# A minibinder for a bacterial MSMEG_0570 family protein

The starting design is a 65-residue minibinder that lays two helices and its opening loop against a mostly helical face of its target, a bacterial MSMEG_0570 family protein.

Target sequence: MPERYVVVRWPDGPSLRIYSPSTVVEDYFRAGELYPVGDFVRRSREALTIASDRVLAAYGFPCANAARSMAVIADHARSFPTGDVLVEGIES

Starting binder: SVYASAEEVRLLYEYFEEFSRAARRATTPELKRRVRRLFRRFMRAWVEIDVEGMRRAAEEVVALQ

Predicted complex (target, then binder):
């Protein structure tokens, strides 16, 4: 399954790479676009849930890295309830 | 709310590990299907920020032997 990394910048400044085990994140985000934190969270939960389901269907085990990505996003969103997340790009 | 609390994030990790263990222990196709069905319920509850739904799905998967 082709993995992807969504490169994002939270309001606290540093970029971070969000792992996805599937290309589905490309359907949810555009490079260079700002997303209000709430919208970013909803989009990322949907995308990573689909990606997790694809891994489970293909391999019979949940993807631990997808769960980690969802947890990281949820944790950052709690710190920035109002603000924007910049999607800098999506890398292979 | 739209966002998960720090405690809810920790529960996600803890419950996810239970599903991983159950998947590794599932030796029959029937058990594999049951674990997969419960995992999908768990992830749906996570998307909806339904902590009780998450807990119930995780408890059911732990109960599989």
């Amino acid at each position: 399954m082709p993995e992807r990394y969504v490169v994002v910048r939270w309001p606290d400044g540093p970029s971070l790479r969000i792992y996805s085990p599937s290309t589905v994140v490309e359907d949810y985000f555009r490079a260079g676009e700002l997303y209000p934190v709430g919208d970013f969270v909803r989009r990322s939960r949907e995308a990573l849930t689909i990606a997790s389901d694809r891994v489970l269907a293909a391999y019979g085990f949940p993807c631990a890295n997808a769960a980690r990505s969802m947890a990281v996003i949820a944790d950052h969103a709690r710190s920035f309830p109002t603000g924007d997340v910049l999607v800098e790009g999506i890398e292979s | 709310s739209v966002y998960a609390s720090a405690e809810e994030v920790r529960l996600l990790y803890e419950y996810f590990e239970e599903f991983s263990r159950a998947a590794r222990r599932a030796t029959t196709p029937e058990l594999k299907r049951r674990v997969r069905r419960l995992f999908r319920r768990f992830m749906r509850a996570w998307v909806e920020i339904d902590v009780e739904g998450m807990r119930r799905a995780a408890e059911e998967v732990v109960a599989l032997q």

The binder's first helix runs from target Ala71 to the loop carrying target Phe61 and Pro62. Its second helix follows the target from Leu56 to Arg45, while binder Tyr3, in the opening loop, settles among target Val37, Ala77 and Pro81. All structures and effects described here come from a structural model, so they are likely but untested predictions.

## The binder's opening loop and helix faces

What happens when Val2Leu and Arg36Ala are made together? Binder Val2 rests against target Gly38, and binder Arg36 against target Leu56. The pair is predicted to leave binding about the same, so the starting design remains the running best. Leu2 finds no steady partner, Ala36 still meets Leu56, and binder Phe16 loses touch with target Cys63. Neither original side chain seems essential here.

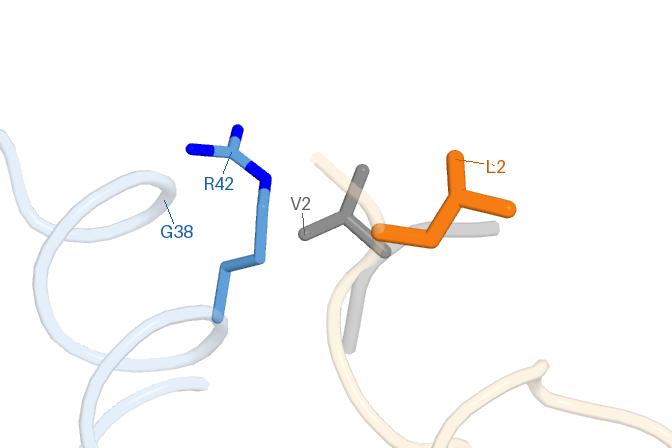
Val2Leu near target Gly38 and Arg42, with the old side chain gray, the new one orange and target residues blue. Here and below, any dashes link polar atoms that lie close in one sampled model; the text counts only contacts that most of the models share.

How does Ala23Val fare, where the binder's alanine lies against target Phe61? It is expected neither to help nor to hurt, and is not kept. The valine only grazes target Gly60, Phe61 and Pro62, so its extra carbons probably bury little new surface.

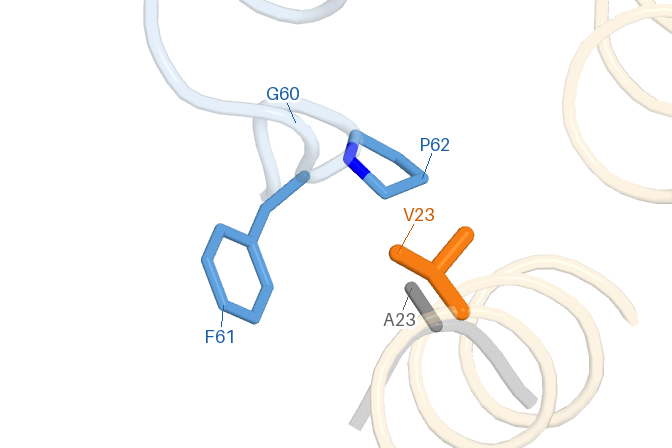
Ala23Val beside target Gly60, Phe61 and Pro62.

What does Leu12Met do? Binder Leu12 sits against target Met70 and Ala71. Predicted binding hardly moves, and leucine stays. The methionine just brushes Met70, and binder Trp46 loses its contact with target Arg45. One aliphatic side chain appears to serve about as well as the other.

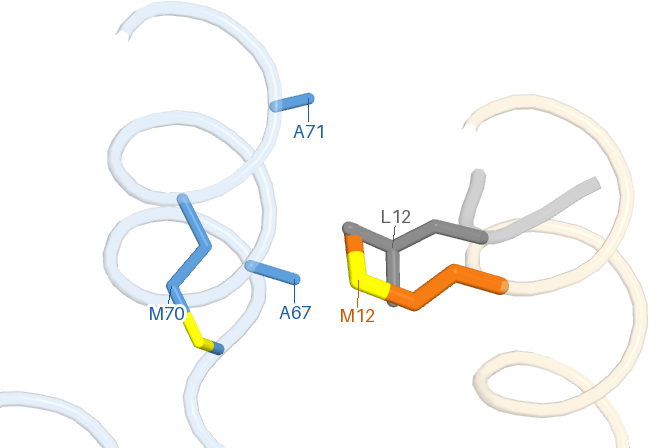
Leu12Met facing target Ala67, Met70 and Ala71.

What follows from Tyr3His? Binder Tyr3 touches target Val37, Gly38, Val41, Ala77 and Pro81, and hydrogen-bonds to the Pro81 backbone. No real change in binding is predicted, and the running best stands. The smaller ring makes only faint contact with this patch, a loss that leaves the even outcome unexplained.

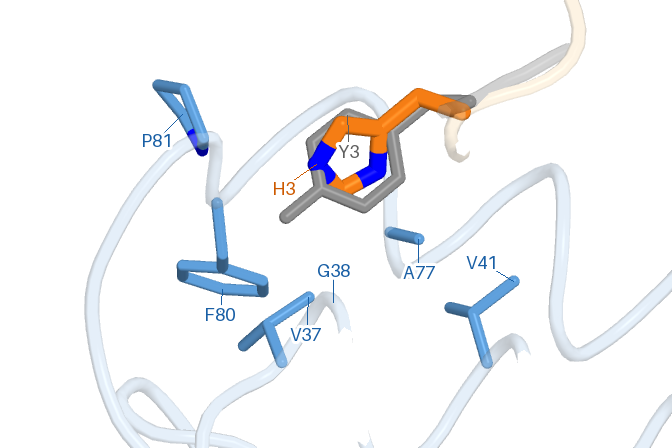
Tyr3His among target Val37, Gly38, Ala77 and Pro81.

And what of Tyr3Met with Arg36Gln, which replace that same tyrosine and the binder arginine lying on target Leu56? This step too is expected to make little difference, and is set aside. Met3 keeps target Val37, Ala77 and Pro81 without the hydrogen bond, Gln36 keeps Leu56, and binder Leu12 slips off target Ala71. The tyrosine's hydrogen bond therefore looks dispensable.

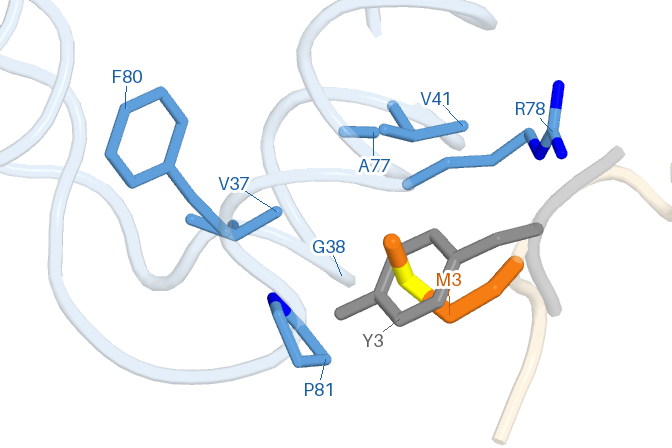
Tyr3Met among target Val37, Val41, Ala77 and Pro81.

## Along the binder's first helix

What comes of Leu12Phe, at the binder leucine that touches target Met70 and Ala71? It is predicted to strengthen binding greatly and becomes the running best. The ring lies against target Ala67, while binder Ile49 loosens from target Arg45. Alanine's tiny side chain leaves a shallow spot on a helix, which a broad, rigid ring may cover better than leucine or methionine can.

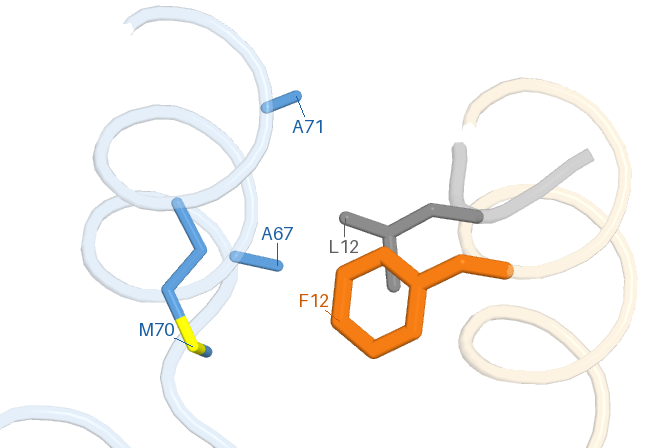
Leu12Phe facing target Ala67, Met70 and Ala71.

How does the design respond to Ala23Gln? In the running best, binder Ala23 lightly skims target Leu56, Gly60, Phe61 and Pro62. The mutation is expected to hurt badly and is dropped. The binder can no longer be placed reliably, so its new contacts are unknown. Since valine is tolerated earlier, glutamine may be too long or too polar for this nonpolar corner.

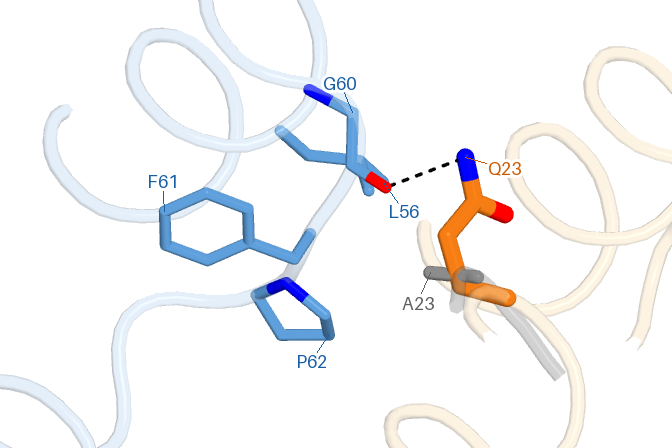
Ala23Gln beside target Leu56, Gly60, Phe61 and Pro62.

## Around target Arg45 and Arg78

What is the effect of Ile49Asp, where the binder's isoleucine only just reaches target Arg45? It is predicted to weaken binding, so isoleucine stays. Asp49 does form a salt bridge with Arg45, and binder Trp46 gains a backbone hydrogen bond with the same arginine. These gains do not explain the result, though the bridge may fail to repay the cost of drawing the charges out of water.

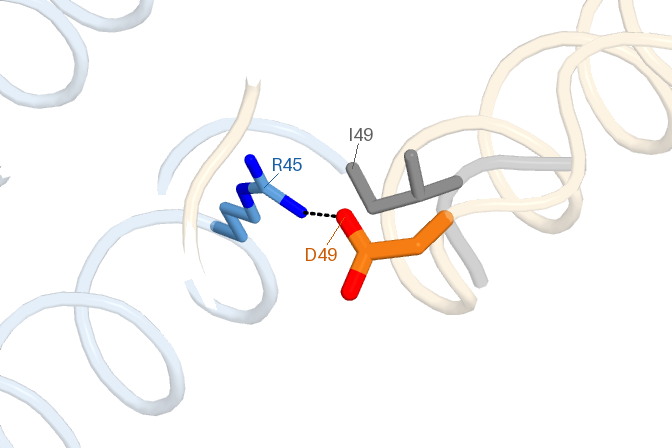
Ile49Asp next to target Arg45.

Where does Val47Lys lead? Binder Val47 leans on target Arg45. Binding is expected to stay much as it is, and the mutation is not carried forward. The lysine stretches along target Arg45, Glu46 and Thr49 and pairs its charge with Glu46. Such a bridge may be worth little where water competes for both partners.

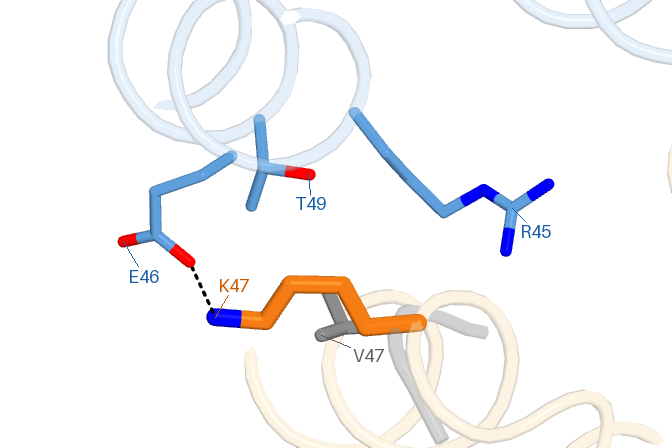
Val47Lys near target Arg45, Glu46 and Thr49.

What about Ala4Leu, at a binder loop residue joined to target Arg78 by a backbone hydrogen bond? A large weakening is predicted, and alanine is retained. The hydrogen bond survives, so the contacts offer no explanation. Possibly the bulkier side chain suits the loop's shape less well.

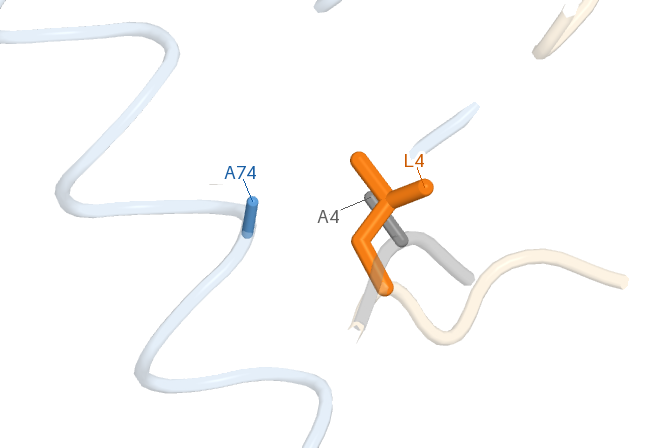
Ala4Leu near target Ala74.

## The target's Phe61 loop and flanking helices

What do Phe16His and Ser20Tyr do together? Binder Phe16 covers target Pro62, Cys63, Ala64 and Ala67, while binder Ser20 scarcely reaches Pro62. The pair is expected to help, and both mutations enter the running best. His16 keeps Pro62 and Ala67, and Tyr20 meets target Phe61. Contact between these aromatic side chains is a plausible source of the gain, but neither mutation is tried alone, so the credit cannot be divided.

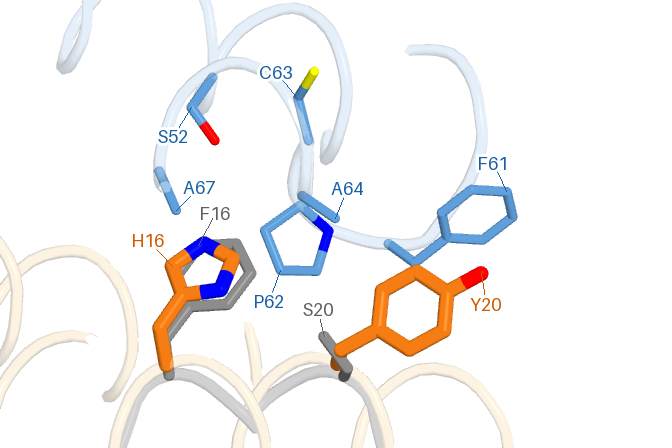
Phe16His and Ser20Tyr with target Phe61, Pro62, Cys63, Ala64 and Ala67.

How does Arg40Tyr turn out? Binder Arg40 lies against target Asp53 and forms a salt bridge with it. The prediction is for roughly unchanged binding, and arginine stays. Tyr40 turns to target Thr49, binder Tyr20 gains target Pro62, and binder Glu48 bridges to target Arg42. These contacts may offset the lost charge pair.

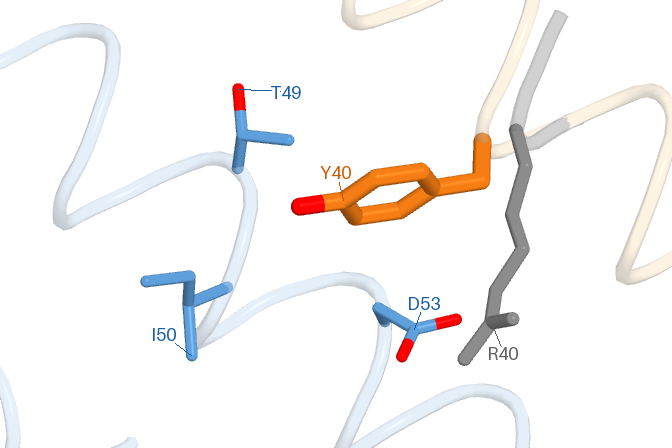
Arg40Tyr near target Thr49, Ile50 and Asp53.

What results from Phe12Gln with Arg36Tyr? Binder Phe12 now touches target Ala67 and Met70, and binder Arg36 bridges to target Asp53 while lying along Leu56 and Ala57. This step is predicted to weaken binding severely and is discarded. No dependable bound arrangement emerges. Trading a nonpolar ring for a polar amide at position 12 is a likely cause, although the tyrosine may also contribute.

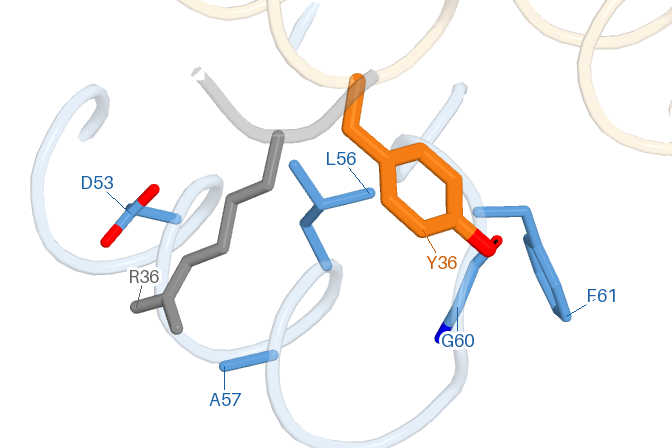
Arg36Tyr with target Asp53, Leu56, Ala57, Gly60 and Phe61.

What does Tyr13Leu bring? Binder Tyr13 rests on target Arg68 and hydrogen-bonds to it. The mutation is predicted to strengthen binding and joins the running best. Leu13 contacts target Ala67 and Ala71 instead, while binder Val47 eases away from target Arg45. A compact nonpolar side chain on these alanines is probably worth more than a hydrogen bond to a flexible arginine.

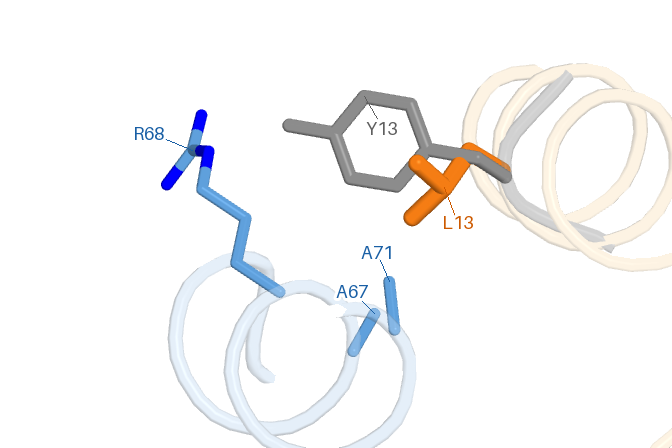
Tyr13Leu facing target Ala67, Arg68 and Ala71.

## The rim of the interface

How does Ser5Met play out, where the binder's serine has only fleeting contact with target Arg78? It is expected to hurt a great deal, and serine stays. The modelled complex is too uncertain to yield contacts. Serine often caps the start of a helix, so its value here may lie in shaping the binder itself.

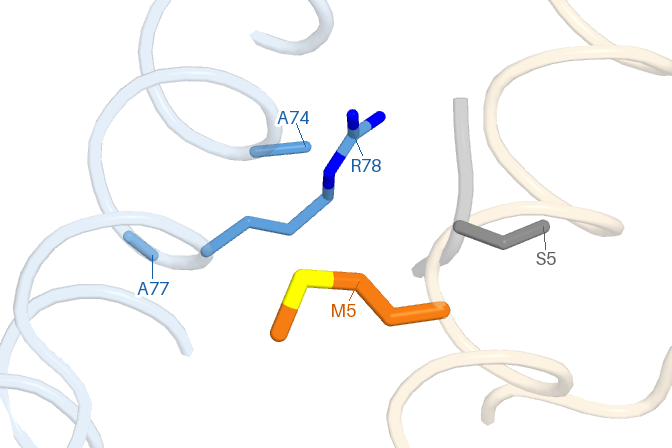
Ser5Met near target Ala74, Ala77 and Arg78.

What happens with Val47Glu? By now binder Val47 is only loosely in touch with target Arg45 and Thr49. Predicted binding holds about level, and the running best is unchanged. Glu47 hydrogen-bonds to Thr49, while binder Trp46 loses target Met70. With lysine also neutral, this position seems to care little about charge.

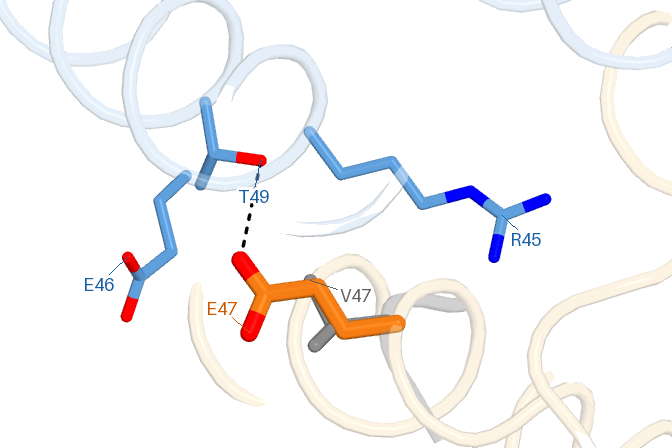
Val47Glu near target Arg45, Glu46 and Thr49.

## The whole interface

The best design of the series carries Leu12Phe, Tyr13Leu, Phe16His and Ser20Tyr. It is predicted to bind far more strongly than the start, and its interface is modelled with confidence.

Final binder: SVYASAEEVRLFLEYHEEFYRAARRATTPELKRRVRRLFRRFMRAWVEIDVEGMRRAAEEVVALQ

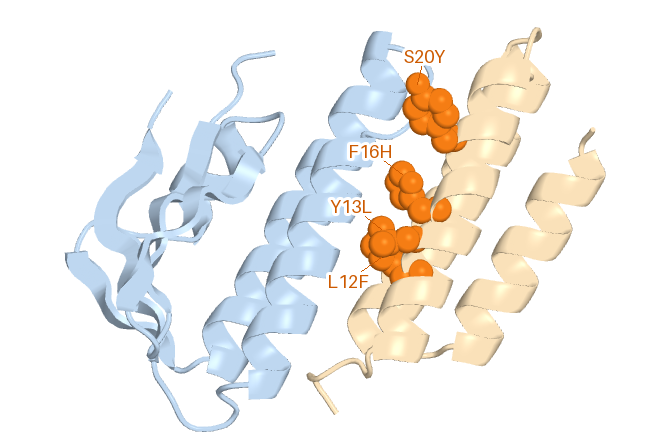
The final complex, with the target pale blue, the binder pale orange and the side chains that differ from the start as orange spheres.

The predictions favor nonpolar cover for target Ala67, Met70 and Ala71, supplied by phenylalanine at binder position 12 and leucine at 13, alongside Val9. Over the target's Phe61 and Pro62 loop, they favor binder His16 and Tyr20 as a pair. On the second helix, binder Phe39, Met43 and Trp46 lay large hydrophobic side chains across target Leu56, Thr49 and Met70, although no step tests them.

Binder positions 2, 3, 36, 40 and 47 each accept some substitution without predicted gain, and the salt bridges introduced at 47 and 49 bring no benefit. The predictions favor keeping binder Ala4 and Ser5, a small nonpolar residue at 23, and isoleucine over aspartate at 49. They argue against bulky replacements at 4 and 5, a long polar side chain at 23 and, most likely, a polar one at 12.